# Designing a minibinder against trafficking protein particle complex subunit 6B

The binder covered a mostly helical surface of trafficking protein particle complex subunit 6B from Saccharomycetales. Leucines, valines and aromatic residues lined this surface, with charged and polar side chains around its edges. The 63-residue binder met it chiefly through its first and third helices.

Target sequence: MEVSASALDYLLIEAVPVARDVIEQLGIEDQDEAHHRIELYGYQVGKGLAQVFTRSRPRMVQQLEIIKFVCKNLWEVLYKKQMDNLKTNHRDTYVLVDHNFEFCRRMGTSLPPQATAELAYPYLCFPAGIIRGFLHAMGLSSTVTVEAPELPMVTFNVRIE

Starting binder sequence: MEEEEDEQVEKVFRKILEKYGVKSLEELKEMLNKNEFDELEKVFLEALFDVYDELQEGRRRRR

Backbone model:
């Protein structure tokens, strides 16, 4: 089933700002708590996406197959490209790299790299949550962390538990 | 205080409501329940309502 690109793109653009505004209306001033809630929103989205993608496809059971699906098929639907690099210890650790993450392309600033990454981090919690939720729905419990020391390059560190 | 928070919440969702041509979250939820969205839109909107429900829950706790 094909998805309207403009409708999905609109929701991807507005969903994180809406989630941030809702969190602020809840009176949450702790940045770690705010980031956690954004990640949880992404987690719920990721679980739902897994249901959509698995209804019309053969079931994936191998861990590497599922991670490759995230890097290729899931990423293509969400961000219009595949991830650029996948590194793994072939057991439980995967490093997924997007050299030019779409939402960070236009975040060029004169700020130092650490300060720029701090500005981007809330927006990166959402795709990190999507990955974790997607993996969970596929039977893989994971920890996903995100790094962006030199935007627009973004790195997701996935540890399967 | 509650009226001000409701107005601010409505403003947060306003762009989404305008996108789908509805005037309230109840109308948008009704469209969702009638399965009038494609499956990916449905995933995002259902998760968005979860965020909204958390806001309403937080308001009740503060009372």
């Amino acid at each position: 089933m094909e998805v309207s690109a403009s409708a999905l793109d609109y929701l991807l653009i507005e969903a994180v700002p809406v989630a941030r505004d809702v969190i602020e209306q809840l009176g949450i001033e702790d940045q770690d708590e705010a980031h956690h809630r954004i990640e949880l929103y992404g987690y719920q989205v990721g679980k739902g996406l897994a249901q959509v993608f698995t209804r019309s496809r053969p079931r994936m059971v191998q861990q590497l197959e599922i991670i490759k699906f995230v890097c290729k098929n899931l990423w293509e639907v969400l961000y219009k490209k595949q991830m650029d690099n996948l590194k793994t210890n072939h057991r439980d650790t995967y490093v997924l790299v997007d050299h030019n993450f779409e939402f960070c392309r236009r975040m060029g600033t004169s700020l130092p790299p650490q300060a720029t990454a701090e500005l981007a981090y809330p927006y990166l919690c959402f795709p990190a949550g999507i990955i974790r939720g997607f993996l969970h729905a596929m039977g893989l419990s994971s920890t996903v962390t995100v790094e962006a020391p030199e935007l627009p390059m973004v790195t997701f560190n996935v540890r399967i538990e | 205080m509650e009226e001000e928070e409701d107005e601010q919440v409505e403003k947060v969702f306003r762009k989404i409501l305008e996108k789908y041509g509805v005037k309230s979250l109840e109308e948008l939820k009704e469209m969702l329940n009638k399965n009038e969205f494609d499956e990916l839109e449905k995933v995002f909107l259902e998760a968005l309502f979860d965020v909204y429900d958390e806001l309403q829950e937080g308001r009740r706790r503060r009372r």

All structures and effects described here came from computation, and none was measured in an experiment. Changes always refer to the binder, and each variant was built on the running best and compared with it.

## The third helix and the target's hydrophobic face

L40S, early in the third helix, left predicted binding unchanged. The leucine had rested against target V3, L8 and V52. The binder now adopted a different pose, with serine touching target V77 and hydrogen bonding to its backbone, so this was more than a local substitution. The starting design remained the running best.

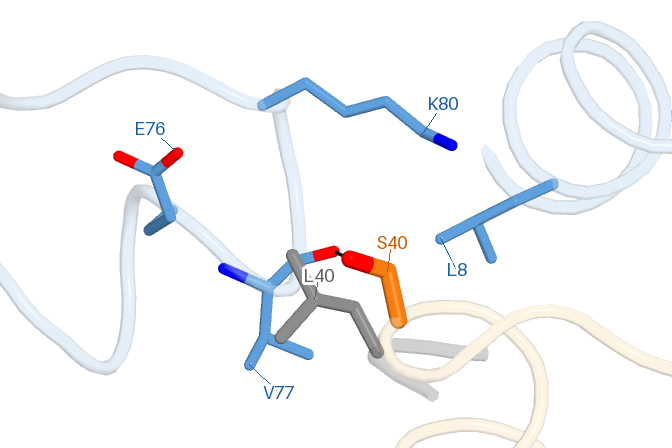
L40S near target L8 and V77, with the old binder laid onto the new pose, the old side chain gray, the new one orange and target residues blue. Here and below, any dashes link polar atoms that lie close in one sampled model; the description keeps to bonds found in a majority of the models.

D38T/V43W caused a large predicted loss. Binder D38, in a loop, had only grazed target V3, whereas V43 had fitted against target V45, G48 and L49. The variant could not be placed reliably. A valine facing a helical glycine may leave no room for tryptophan, although the two changes were not tested separately.

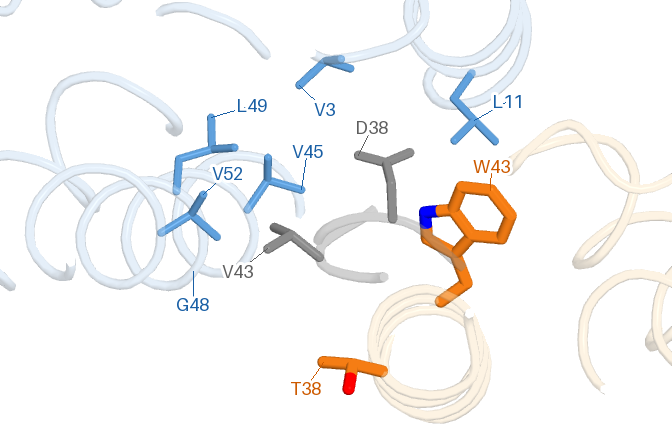
D38T/V43W laid onto the earlier design's pose, near target V3, V45, G48 and L49.

With L40F/L48M, predicted binding stayed about level. Phenylalanine kept the contacts of binder L40 and added target M1, L49, F53 and V77. Further along the helix, methionine gave up target V18 and merely brushed target Y41. The wider hydrophobic coverage at position 40 brought no net benefit.

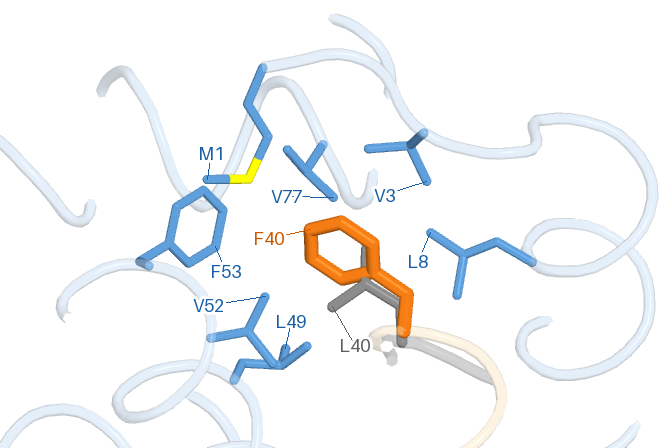
L40F among target M1, V3, L8, L49, V52, F53 and V77.

E39K made no appreciable difference to predicted binding. The glutamate had lain against target V52 and formed a salt bridge with target R55. Lysine kept the first contact but put a positive charge near the arginine. Elsewhere, binder R59 gained a hydrogen bond to target Q25 and binder L48 lost target V18. The salt bridge appeared dispensable, perhaps because water weakens exposed charge pairs.

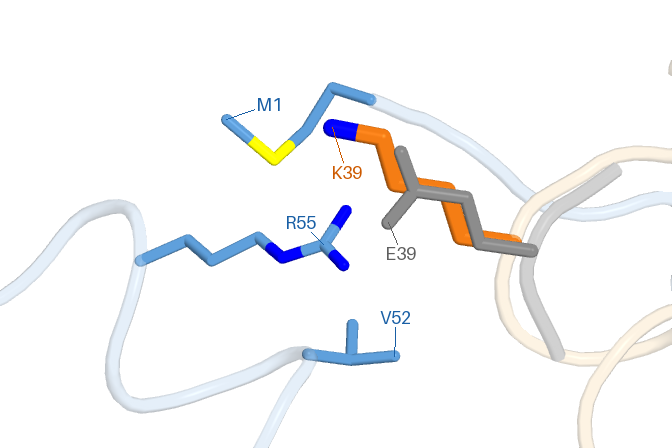
E39K beside target V52 and R55.

L40N was neutral for predicted binding. Asparagine traded the leucine's hydrophobic partners for target V77, and the pose shifted. Both polar replacements here had therefore repositioned the binder, suggesting that a hydrophobic side chain helped define the original arrangement.

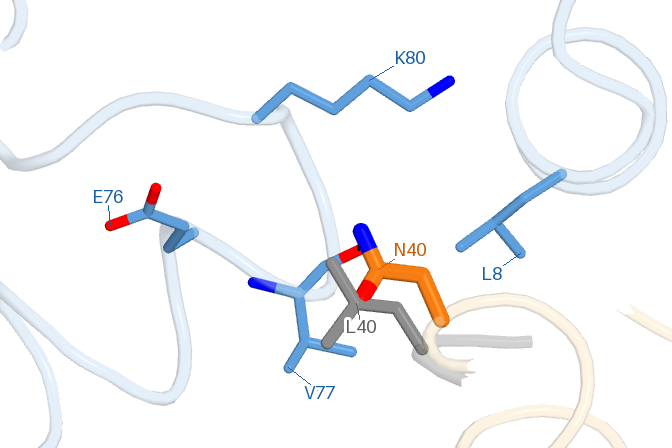
L40N near target L8 and V77, with the old binder laid onto the new pose.

L48M alone gave neither a predicted gain nor a loss. The side chain moved from target V18 to target Y41, apparently exchanging one nonpolar contact for a comparable one.

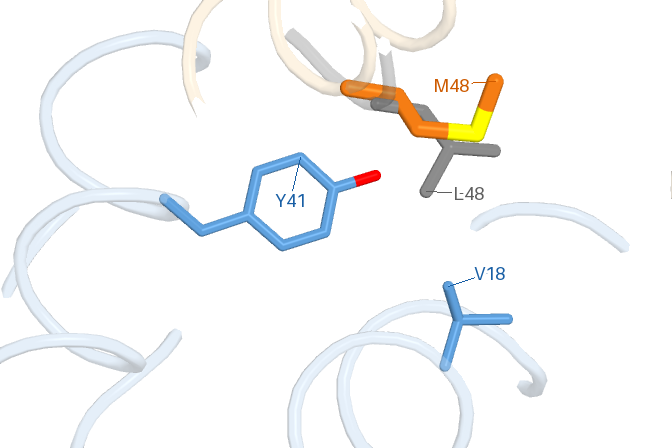
L48M with target V18 and Y41.

E41F was predicted to destabilize the complex. The glutamate had lain along target A7 and L11, but with phenylalanine no trustworthy pose emerged. Nonpolar neighbors evidently did not guarantee a home for a large hydrophobic ring. None of these changes was carried forward.

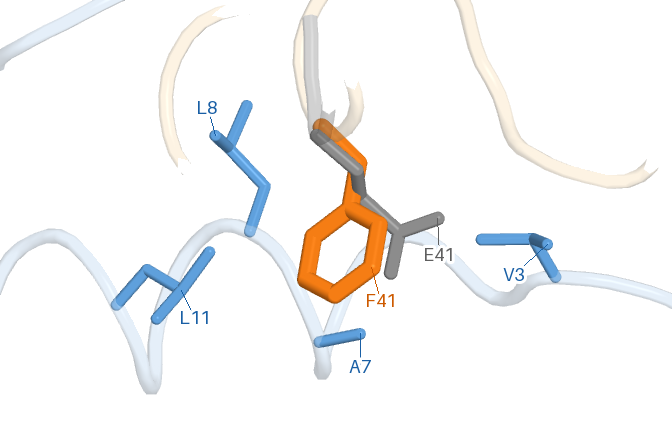
E41F near target A7, L8 and L11.

## The first helix and the target's N-terminal region

V12R/E41D produced a large predicted gain. In the first helix, V12 had touched target V18 and D21. Arginine kept both, reached target P17, and formed salt bridges with target E14 and D21. Its long stem and positive tip suited a nonpolar patch flanked by acids.

The shorter aspartate at position 41 hydrogen bonded to target S6 and the backbone of A7, while touching target L8 and L11. Binder E5 and V9 also engaged target Q25, and binder I16 reached target L11. Neither change was tested alone, so the credit belonged to the pair, which was kept in the new running best.

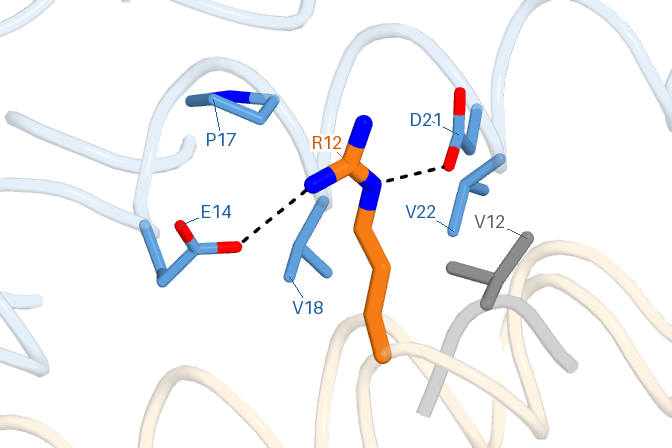
V12R with target E14, P17, V18 and D21.

Predicted binding fell sharply with Y20W/E36N. Tryptophan touched the same target residues as the first helix's tyrosine, A7 and L11. In the loop, asparagine lost the backbone hydrogen bond that binder E36 had made with target S4. Binder F37 also left target S4, D41 lost its bond to target S6, and I16 left target L11. Either change might have loosened the hold on this region.

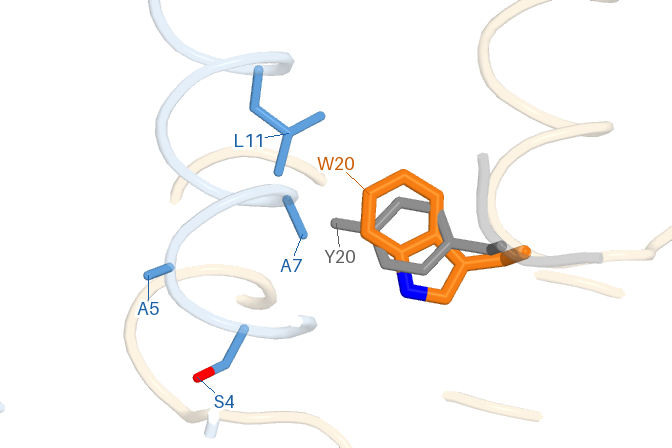
Y20W near target S4, A7 and L11.

D41H left predicted binding essentially unchanged and was not kept. Histidine replaced the aspartate's hydrogen bonds with one to the backbone of target S4, and still touched target L8. The position seemed to accept different polar groups, which might explain why this ring was tolerated when phenylalanine, in the earlier background, was not.

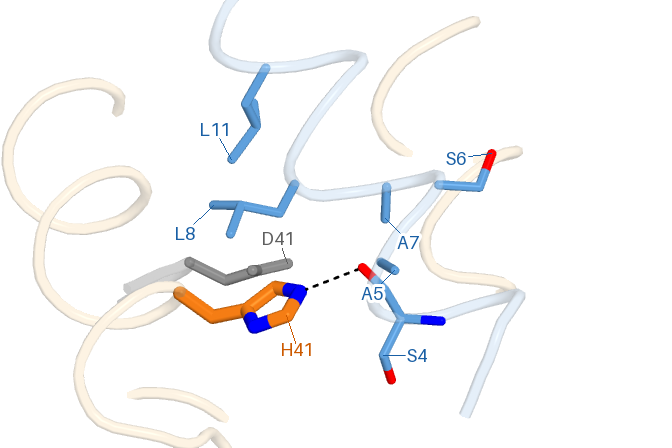
D41H beside target S4, S6, A7, L8 and L11.

## The middle of the interface, around target Y41

Q8F/A47S reduced predicted binding. In the first helix, phenylalanine turned the glutamine's glancing contacts into closer ones with target D21 and Q25, but binder E5 and V9 lost target Q25. Serine, like the alanine before it, sat against target Y41. A nonpolar ring among polar residues or a hydroxyl with no evident partner could each have been costly.

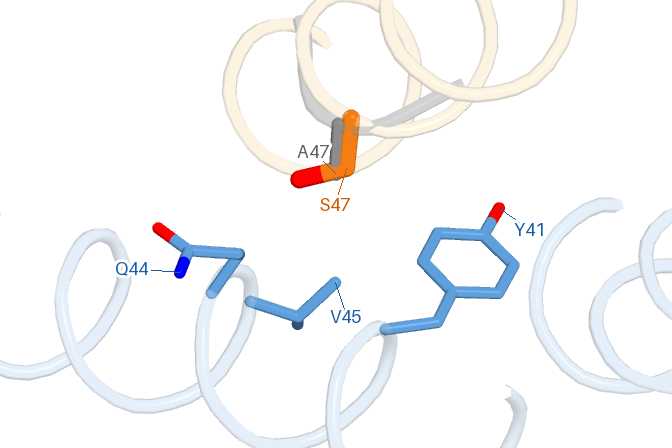
A47S near target Y41, Q44 and V45.

For I16F/A47L, the result was a predicted loss. Both side chains spread further: position 16 added target E14 and V18 to Y10 and L11, and position 47 added target V45 and F126 to Y41. New hydrogen bonds reached target Q44 and Y41, but binder E36, F37 and D41 lost interactions with target S4 and S6. Extra bulk may have improved local coverage at the expense of the overall fit.

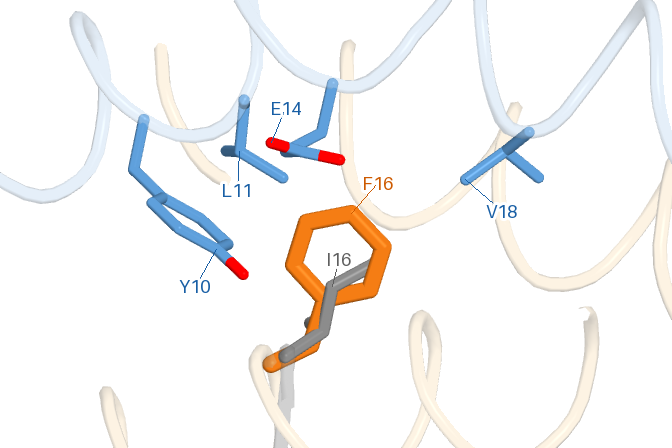
I16F with target Y10, L11, E14 and V18.

V51M was predicted to stabilize the complex substantially. In the third helix, valine had touched target V22 and Y41. Methionine kept Y41 and exchanged V22 for target V18 and A19, plausibly because its longer, flexible chain could fill the space between the target's helices. Binder L40 also reached target F53, F44 reached target L49, and E54 hydrogen bonded to target Y41. This single change joined V12R/E41D in the running best.

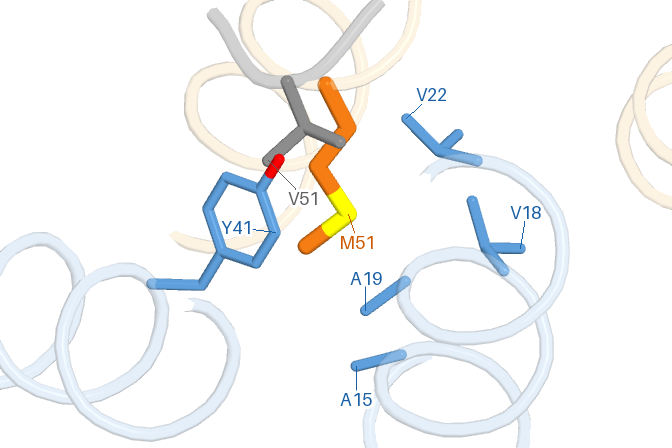
V51M among target V18, A19, V22 and Y41.

F44V had no clear effect on predicted binding. The phenylalanine had nestled among target L8, L11, L12, V45, L49, L78 and F126, of which valine retained only L11. Binder L48 picked up target A15, but the contacts did not explain why losing so much cost so little.

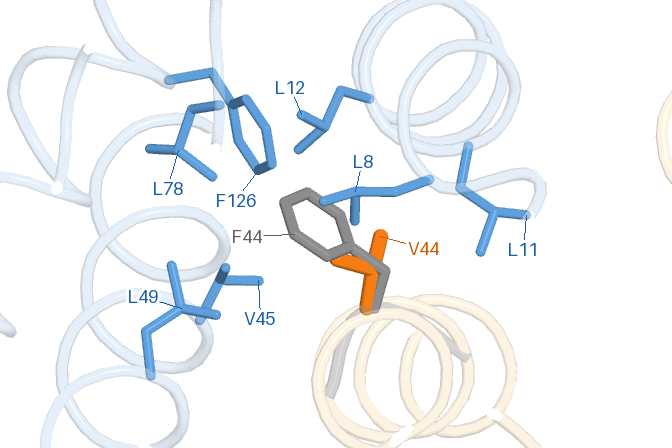
F44V facing target L8, L11, L12, V45, L49, L78 and F126.

Predicted binding also held steady with Q8K/F44V. Valine again touched only target L11. Whereas the glutamine had skimmed target D21, lysine formed salt bridges with target D21 and E24. Since F44V alone was neutral, these charge pairs seemed to add little. Neither variant was carried forward.

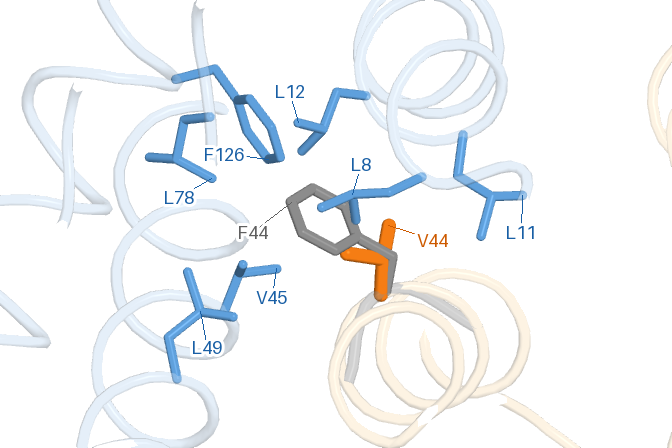
F44V, in the Q8K/F44V variant, near target L8, L11, L12 and F126.

## The flanks of the two helices

K19L, in the first helix, strongly reduced predicted binding. Leucine kept the lysine's contact with target Y10 and added target A7. Binder F13 gained target V18, while F44 lost target L49. These small shifts did not account for the size of the loss, though an edge position may favor lysine's flexibility and water-exposed charge.

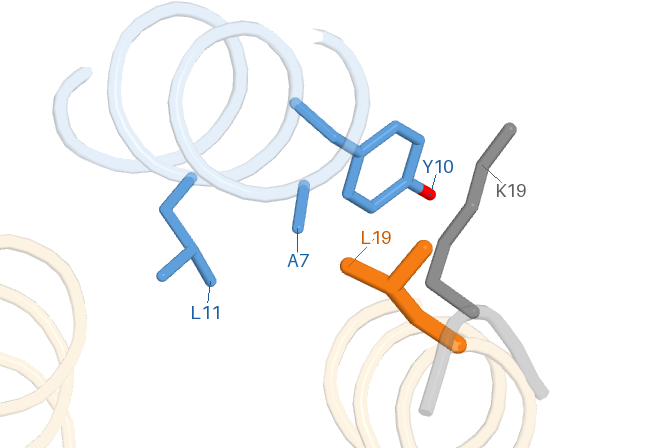
K19L beside target A7, Y10 and L11.

A predicted loss followed D50T. The aspartate had scarcely reached target Q44, and threonine hydrogen bonded to it. However, binder D41 lost target L11 and F44 lost target L49. Threonine branches close to the backbone and is less suited to helices, so it may have disturbed the seating of the third helix.

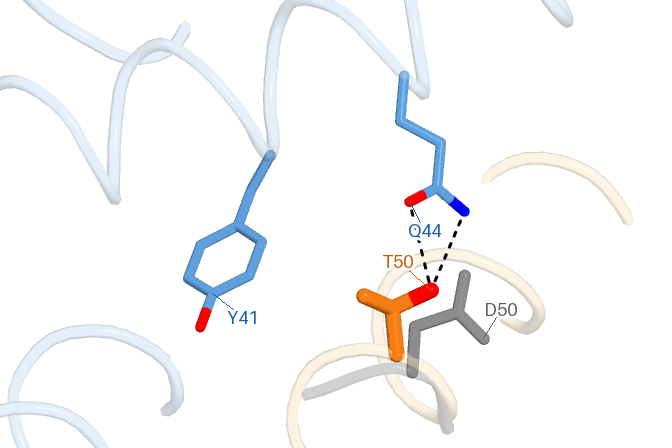
D50T near target Y41 and Q44.

E36L/L48Y was predicted to destabilize the complex. In this background, neither residue at loop position 36 made a lasting contact with the target. Tyrosine kept the leucine's contact with target V18, and also touched target L11 and A15 and hydrogen bonded to their backbones. Meanwhile binder I16 lost target Y10 and F44 lost target L49. Either a crowding ring or an exposed leucine could have been responsible.

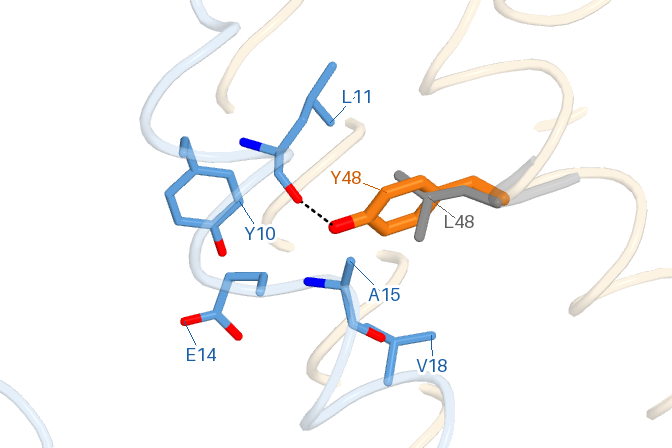
L48Y with target L11, A15 and V18.

## The complete interface

The best design overall carried V12R/E41D/V51M. Its predicted binding was greatly improved over the start, and its interface was modelled with confidence.

Final binder sequence: MEEEEDEQVEKRFRKILEKYGVKSLEELKEMLNKNEFDELDKVFLEALFDMYDELQEGRRRRR

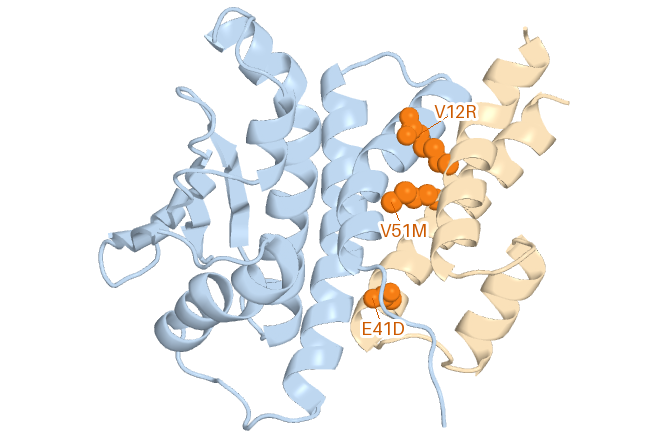
The final complex, with the target pale blue, the binder pale orange and the side chains changed by V12R/E41D/V51M as orange spheres.

The predictions favored a flexible hydrophobic side chain at binder position 51, reaching target V18, A19 and Y41. They also favored arginine at 12, bridging target E14 and D21, together with aspartate at 41. Histidine served about as well at 41, and the aspartate's hydrogen bonds were absent from the final model.

Binder L40, V43, F44 and L48 covered the hydrophobic face, with some latitude: phenylalanine at 40, valine at 44 and methionine at 48 were tolerated. Binder I16, K19 and Y20 lay along target A7, Y10 and L11, while E54 paired with target R37 and Y41.

The predictions argued against leucine at 19, phenylalanine at 41 and threonine at 50. Bulkier residues at 16, 20, 43 and 47, and tyrosine at 48, warranted caution, although each was tested only in a pair. Added contacts were a poor guide on their own, since several variants that made them lost others elsewhere and were predicted to bind less well.